Client: The target is an ArsR family transcriptional regulator from the TACK group: MDLEDILSSSCRRKIIKYLAENGPTNIMQLILGIRGKYPQTNAELQILQKEDIILDQHTGRMRIIRLNKENPNTNLVLQALKLLNSGKNKNKLQK

The starting antibody Fv, with heavy (HC) and light (LC) chains each numbered sequentially, is: VH: EVQLLESGGGLVQPGGSLRLSCAASGFTISSYVMAWVRQAPGKGLEWVSLLYLNPSNAYYADSVKGRFTISRDNSKNTLFLQMNRLRVEDTAVYFCVRGSFESLFGLDLWGRGTLVTVSS VL: DIQMTQSPSTLSASVGDRVTMTCRASQTIYSFLAWYQQKPGKAPKLLIYQASSLQSGIPSRFSGSGSGTEFTLTISSLQPDDVATYYCQQNLDPYTFGLGTKVEIK

Structure prediction before any mutation:
Amino acid sequence: MDLEDILSSSCRRKIIKYLAENGPTNIMQLILGIRGKYPQTNAELQILQKEDIILDQHTGRMRIIRLNKENPNTNLVLQALKLLNSGKNKNKLQK
Amino acid sequence: EVQLLESGGGLVQPGGSLRLSCAASGFTISSYVMAWVRQAPGKGLEWVSLLYLNPSNAYYADSVKGRFTISRDNSKNTLFLQMNRLRVEDTAVYFCVRGSFESLFGLDLWGRGTLVTVSS
Amino acid sequence: DIQMTQSPSTLSASVGDRVTMTCRASQTIYSFLAWYQQKPGKAPKLLIYQASSLQSGIPSRFSGSGSGTEFTLTISSLQPDDVATYYCQQNLDPYTFGLGTKVEIK
């Protein structure tokens, strides 16, 4: 998938931003944090893992999700997402 | 408009404890990565602790792990650093800092710092 | 732990000179590098994030380049206001700072 396709999903954008802001995260905390549902979130995580944007690690009984910062494409995705959020953030500065 | 203001520094004996506060204004502290960075007199910068937006995700430099605790109170828009079992080597100016997604977690806002002196 | 090595430790130049300083990481940090300026008695200020992106409000005479393990901060024409100590910092695995490069006017 190219950069435009990776960022086309609202769920994938939420996952990426959440992991950038929260670091390595348990799967259940991630789902709650993005207000998602397990089946959709899990499907989107498999796509991001296939593209090497995230790491999905099982450590004992925990499932930990993190950004794959060793992949240069992760940096490109973060830069693109930052630009998308800059447009949205001006609407949240009213307070 | 947007600023961080540290307080709670002072003189303390080795083995003592001190709690630093950092009041944020102009932004909501729980929406950003927050950290503490220190600078010993005449020395360079040293990262101390990091708190992600999820308060369960806190990280510490090896030199302070087990002795320092980072936390925040969202209702007071305030970050804290609890420092226990202080050592002479902890003597430094302590900066409260913010990392935002907009700067891809470069430390884009710094307080003026508060001096902690650990001396007998 | 990722070690950050800055060189030179002190740099003297004339007003108007092109000034460069370097930062080396002990392992690849890709582009997860920031540069800070600190004047005596003041808090540091972010200059460059993600190796080459200029922070809002920073003069365009400042620029950053590099990736992987080698990074450069350049001041295209040194001004008296640029007398300061400059720190690099990786943010791949929380944070590690270099020891700084002190810039002086001859």

Consultant: All structures and binding changes here are computed predictions, unconfirmed by measurement.

Client: As a first step, would HC L53V + HC F105W + LC F32P + LC Y49E be worth keeping?

Consultant: No, predicted binding declines, so the start remains the reference. There, HC Leu53 contacts target Glu21, HC Phe105 rests on target Ala20 and Glu21, LC Phe32 meets target Lys69, and LC Tyr49 hydrogen-bonds to target Lys82. The variant cannot be placed reliably, so which of these contacts suffers is unknown.

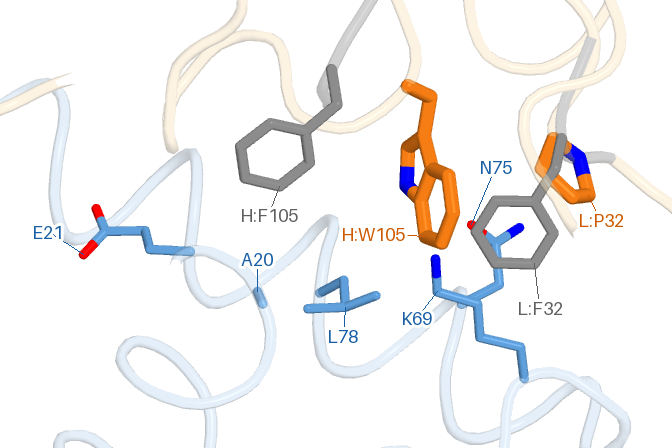
HC F105W + LC F32P overlaid on the reference pose near target Ala20, Glu21 and Lys69, with old side chains gray, new ones orange and target residues blue. The close-ups each come from a single predicted structure, whose polar contacts are dashed; some don't hold up in repeat predictions, and the text doesn't count them.

Client: Is HC P55G + HC L104I + LC L92F + LC P94I likely to harm binding?

Consultant: Yes, it is predicted to be very harmful, with no dependable binding pose. In the reference, HC Leu104 lies against target Leu78, Gln79 and Lys82, and LC Leu92 against target Lys69. Neither proline makes steady contact. Reshaping the leucines may spoil their fit, but no mutation can be singled out.

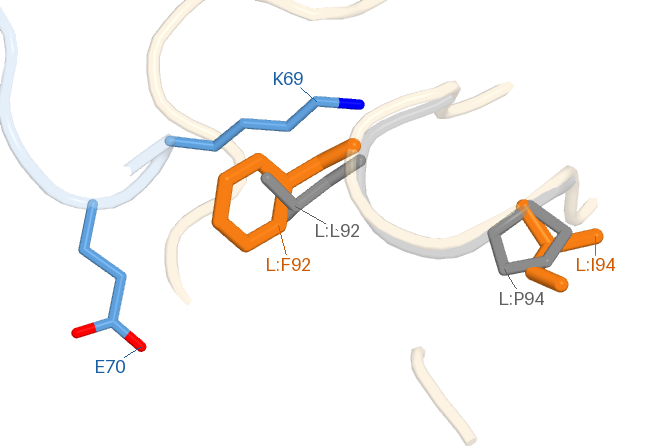
LC L92F + LC P94I overlaid on the reference pose near target Lys69 and Glu70.

Client: How does HC L53A + HC Y59H + HC E102P + LC S31N alter the interaction?

Consultant: The modelled interaction is greatly diminished, and its geometry is uncertain. Apart from HC Leu53 on target Glu21, the replaced residues only graze the target. Proline restricts the backbone and might distort the third HC binding loop.

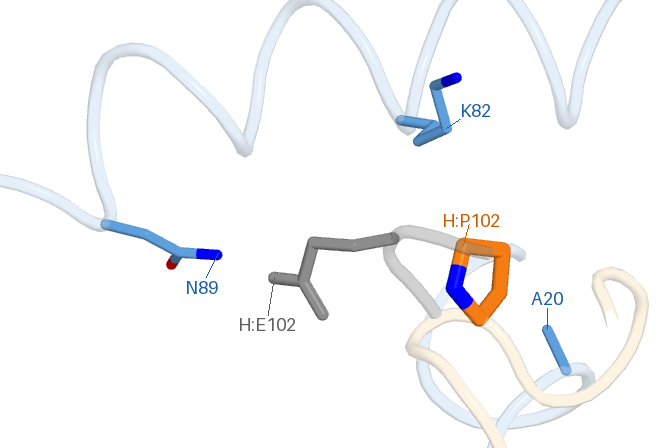
HC E102P overlaid on the reference pose near target Ala20, Lys82 and Asn89.

Client: With HC V33P alone, is binding tightened or loosened?

Consultant: Loosened considerably, by the look of the prediction. HC Val33 only brushes target Glu21, and the variant has no trustworthy pose, so contacts explain little. Proline lacks a backbone amide hydrogen and may disturb the structure around the first HC loop.

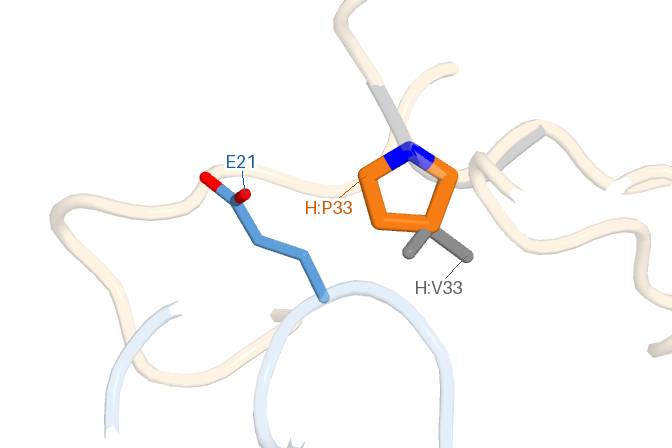
HC V33P overlaid on the reference pose beside target Glu21.

Client: If LC P94F were adopted, would it be worth keeping?

Consultant: Yes, predicted binding improves, and this becomes the reference. Neither proline nor phenylalanine at this spot in the third LC loop touches the target steadily. Elsewhere, HC Asn54 gains a hydrogen bond to target Gln29. The effect may therefore be indirect, perhaps through a change in how neighbouring loops settle.

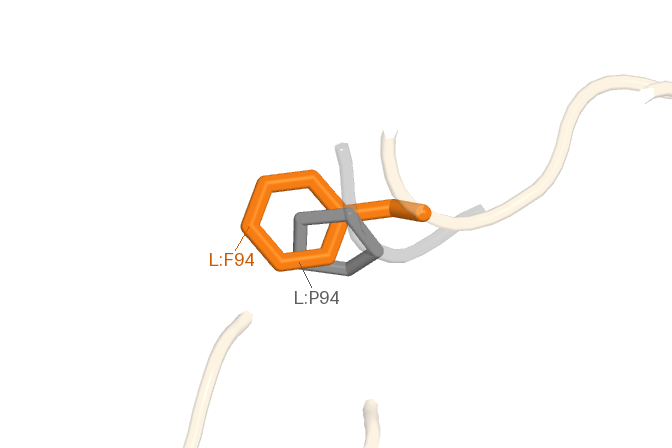
LC P94F, with no target residue close enough to be drawn.

Client: Is HC E102W likely to be harmful?

Consultant: Yes, severely so in the prediction. HC Glu102 sits just within reach of target Lys82 and Asn89, and with tryptophan no convincing complex emerges. The large ring may not fit, or the negative charge near that lysine may matter more than the faint contact suggests.

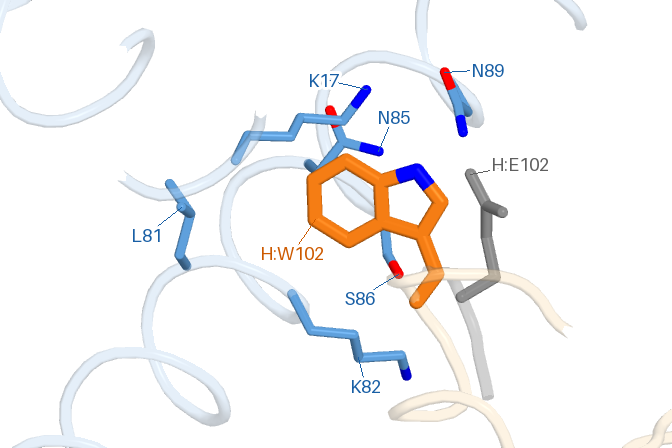
HC E102W overlaid on the reference pose near target Lys82, Asn85, Ser86 and Asn89.

Client: What does HC L53N + HC L104Y + LC Y49D + LC L92P do to the interaction?

Consultant: It is predicted to be much diminished. In the reference, these leucines touch target Glu21, Leu78, Gln79 and Lys69, while framework residue LC Tyr49 hydrogen-bonds to target Lys82. Aspartate could attract that lysine but has far less reach than tyrosine. The new contacts are too uncertain to assign blame.

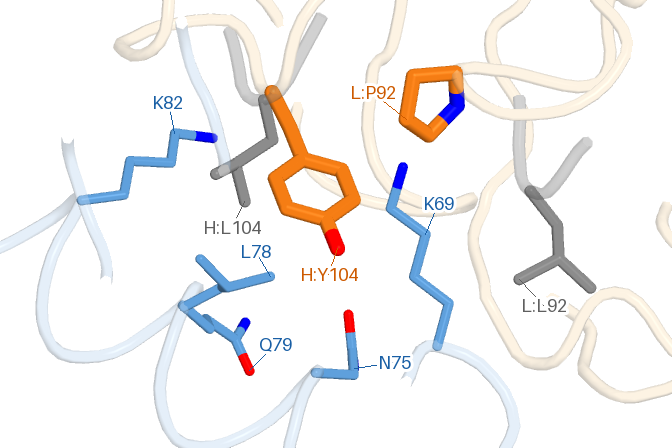
HC L104Y + LC L92P with target Lys69, Leu78, Gln79 and Lys82.

Client: Does HC L53Y + HC E102H + LC Y30M + LC Q50L tighten or loosen binding?

Consultant: It loosens modelled binding sharply, leaving the pose unresolved. In the reference, LC Tyr30 lies against target Glu70 and Pro72 and hydrogen-bonds to the Glu70 backbone. Methionine offers neither the ring nor the hydroxyl, although the accompanying mutations could matter just as much.

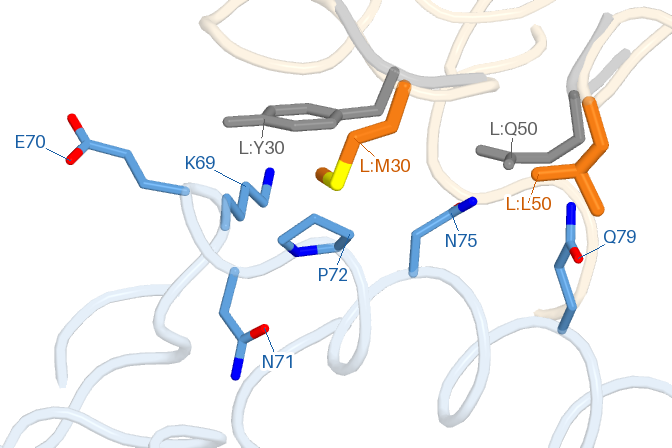
LC Y30M + LC Q50L overlaid on the reference pose near target Glu70, Pro72, Asn75 and Gln79.

Client: Would HC L53M + HC Y59E + HC L104F + LC F32M be worth adopting?

Consultant: No, predicted binding declines steeply. In the current reference, HC Leu104 meets target Leu78 and Gln79, and LC Phe32 meets target Asn75. Adding a ring at one site and removing one at the other may mismatch this helix, but there is no reliable pose to confirm it.

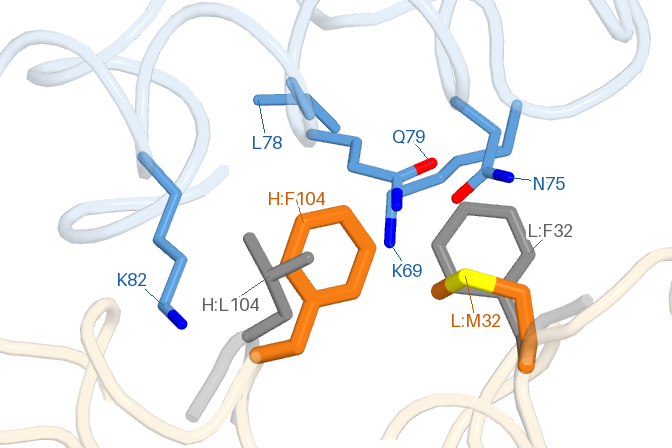
HC L104F + LC F32M with target Asn75, Leu78 and Gln79.

Client: Is HC L53Y + HC F101Y + LC Y30W + LC N91D likely to hurt?

Consultant: Yes, a large loss is predicted, and the binder's placement becomes doubtful. HC Phe101 normally nestles among target Lys17, Ala20, Leu78, Leu81 and Lys82. Counting the lysines' hydrocarbon stems, that is a largely nonpolar patch where a hydroxyl could be costly to bury. This step does not isolate that effect.

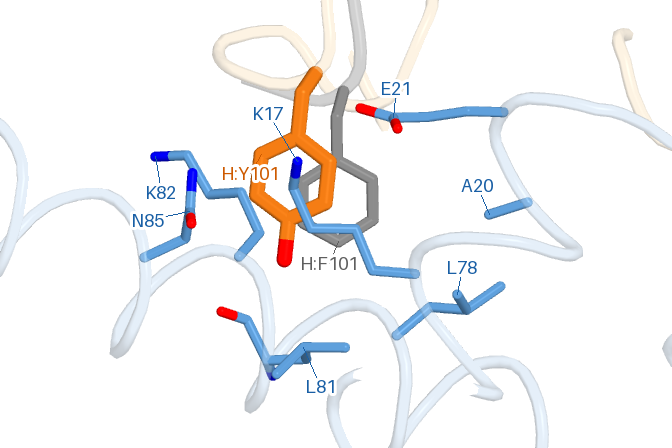
HC F101Y overlaid on the reference pose near target Lys17, Ala20, Leu78, Leu81 and Lys82.

Client: How does HC F101L + HC F105L + HC L107I + LC L92H change the interaction?

Consultant: The computed interaction is far weaker, with no clear pose. The step removes both the HC Phe101 ring from that patch and the HC Phe105 ring from target Ala20 and Glu21, and replaces LC Leu92 beside target Lys69. Shrinking both phenylalanines together may leave too little packing.

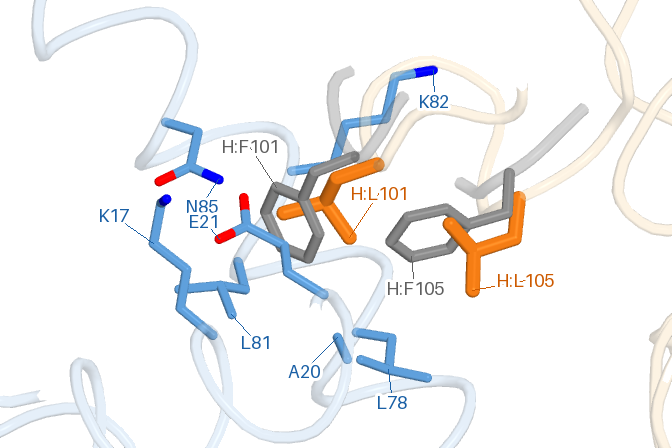
HC F101L + HC F105L with target Lys17, Ala20, Glu21 and Leu81.

Client: With HC L53R alone, is binding tightened or loosened?

Consultant: Seemingly neither, according to the prediction, so the reference stays. Arginine keeps leucine's packing and backbone-to-backbone hydrogen bond with target Glu21, and adds a salt bridge to it. The cost of stripping water from the charges and ordering a long side chain may offset the attraction.

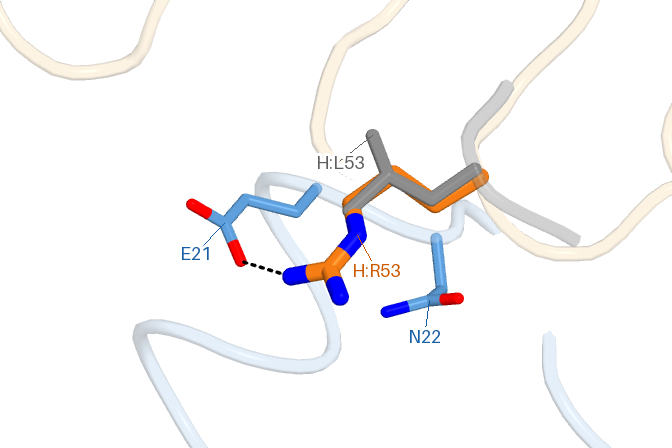
HC L53R with target Glu21 and Asn22.

Client: If HC F101M were adopted, would it be worth keeping?

Consultant: No, predicted binding declines. Phenylalanine reaches target Lys17, Ala20, Leu78, Leu81 and Lys82, whereas methionine holds only Leu81. HC Asn54 also loses its packing against target Asn22 and its hydrogen bond to target Gln29. Being nonpolar is apparently not enough here: a flexible, unbranched chain may fill this patch poorly.

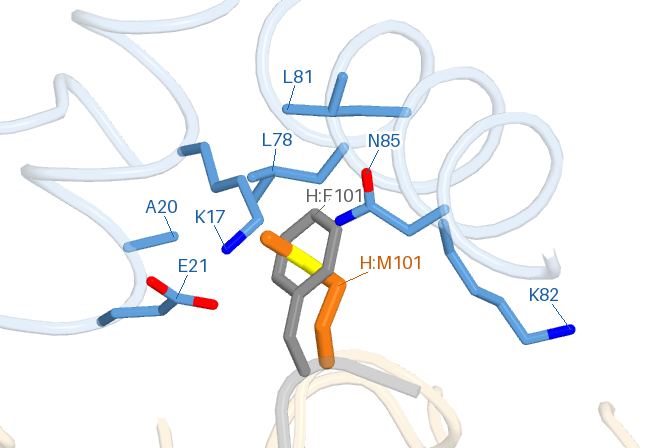
HC F101M with target Lys17, Ala20, Leu78, Leu81 and Lys82.

Client: Is LC F32Y likely to be harmful?

Consultant: No, it is predicted to be beneficial, and it joins LC P94F in the new reference. Phenylalanine in this first LC loop rests against target Asn75; tyrosine keeps that contact and also reaches target Lys69. A ring with a polar tip plausibly suits these polar neighbours, though no new hydrogen bond is seen for it.

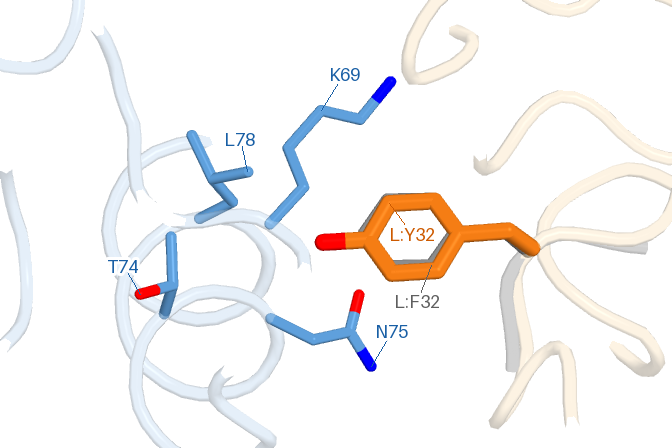
LC F32Y with target Lys69, Thr74, Asn75 and Leu78.

Client: How does HC F27Y + HC L53A + LC S31H + LC L92N alter the interaction?

Consultant: The predicted interaction is diminished. HC Ala53 keeps the backbone hydrogen bond to target Glu21 but leans on target Asn22 instead of packing against Glu21. LC Asn92 merely skims target Lys69, where leucine had both packing and a backbone hydrogen bond. Contacts at the other mutated sites are unchanged, so the lost leucines are the likelier causes.

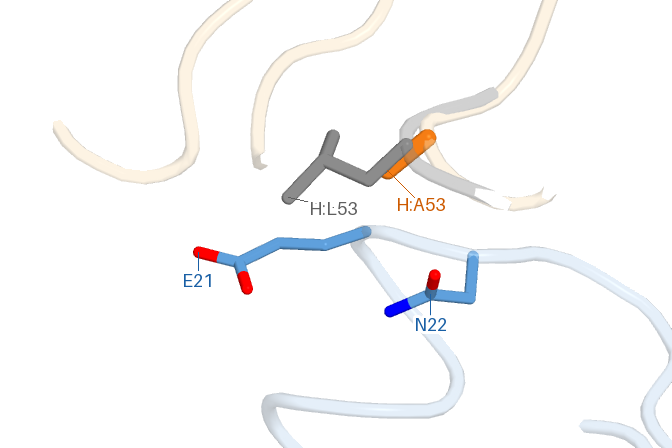
HC L53A with target Glu21 and Asn22.

Client: With HC L53K + HC G99L + HC F101L + HC F105L, is binding tightened or loosened?

Consultant: Greatly loosened in the model, and no credible pose results. The rings of HC Phe101 and HC Phe105, both on target Ala20 in the reference, again go together. HC Gly99 has no lasting target contact, but a side chain there could crowd the loop. These possibilities cannot be separated.

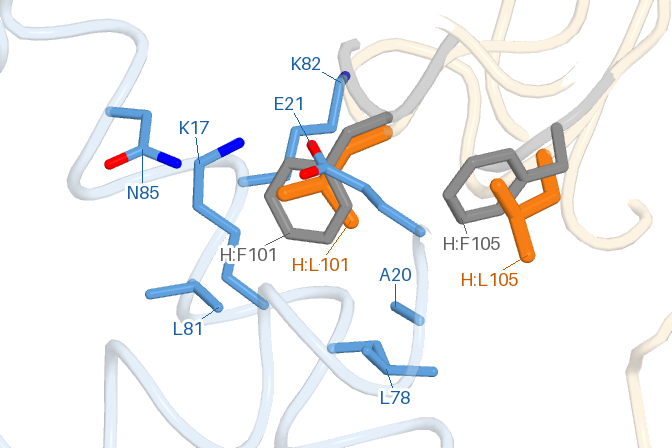
HC F101L + HC F105L with target Ala20, Glu21, Leu81 and Lys82.

Client: Would HC L53K + HC F101L + LC Y30F + LC L92K be worth keeping?

Consultant: Yes, predicted binding improves greatly, making this the reference. HC Lys53 keeps the packing and backbone hydrogen bond with target Glu21 and adds a salt bridge. LC Lys92 still lies against target Lys69, losing the backbone hydrogen bond there but forming a salt bridge with target Glu70. Lysine can suit such sites because its stem packs while its tip pairs with an acid.

HC Leu101 retains target Lys17, Leu81 and Lys82, trading Ala20 for Asn85. LC Phe30 gives up the hydrogen bond to target Glu70 but extends its packing from Glu70 and Pro72 to Asn71 and Asn75. Elsewhere, HC Val33 settles against target Glu21, HC Glu102 hydrogen-bonds to target Ser86, and the LC Ser31 backbone bonds to target Asn75.

The credit belongs to the combination, especially since a salt bridge from HC Arg53 alone brings no predicted gain. Unlike in the earlier steps with HC F101L, HC Phe105 is retained, which may be why leucine is accommodated.

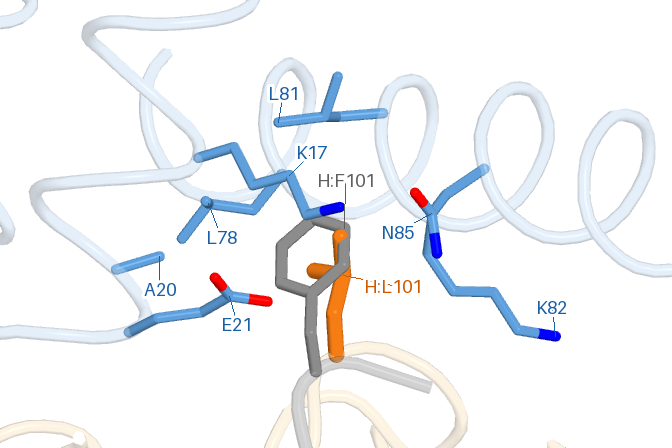
HC F101L with target Lys17, Leu81, Lys82 and Asn85.

Client: Which design comes out best overall?

Consultant: The one carrying HC L53K + HC F101L + LC Y30F + LC F32Y + LC L92K + LC P94F, predicted to bind far better than the start: VH: EVQLLESGGGLVQPGGSLRLSCAASGFTISSYVMAWVRQAPGKGLEWVSLLYKNPSNAYYADSVKGRFTISRDNSKNTLFLQMNRLRVEDTAVYFCVRGSLESLFGLDLWGRGTLVTVSS VL: DIQMTQSPSTLSASVGDRVTMTCRASQTIFSYLAWYQQKPGKAPKLLIYQASSLQSGIPSRFSGSGSGTEFTLTISSLQPDDVATYYCQQNKDFYTFGLGTKVEIK

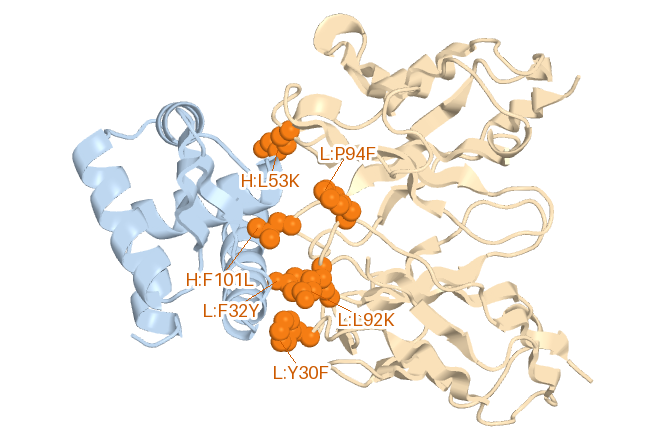
The whole final complex, with the target pale blue, the binder pale orange and side chains that differ from the start as orange spheres.

Client: So what does this target want from a binder?

Consultant: The predictions favor a nonpolar centre from the third HC loop: leucine or phenylalanine at HC 101 against target Leu81 and its neighbours, HC Leu104 along target Leu78 and Gln79, and HC Phe105 over target Ala20 and Glu21. Beside it, HC Tyr52 covers target Glu21 to Gly23, while HC Asn54 and HC Asn57 hydrogen-bond to target Asn22.

They also favor aromatic rings facing the target stretch from Lys69 to Asn75, with phenylalanine at LC 30 and tyrosine at LC 32. Lysines at HC 53 and LC 92 pair with target Glu21 and Glu70, though they are supported only as part of a combination. LC Tyr49 and HC Glu102 supply hydrogen bonds, and LC Phe94 seems to help indirectly.

The predictions argue against proline at HC 33, methionine at HC 101 and tryptophan at HC 102. Replacing HC Leu104, HC Phe105 or LC Tyr49 also looks risky, although each is changed only alongside other mutations.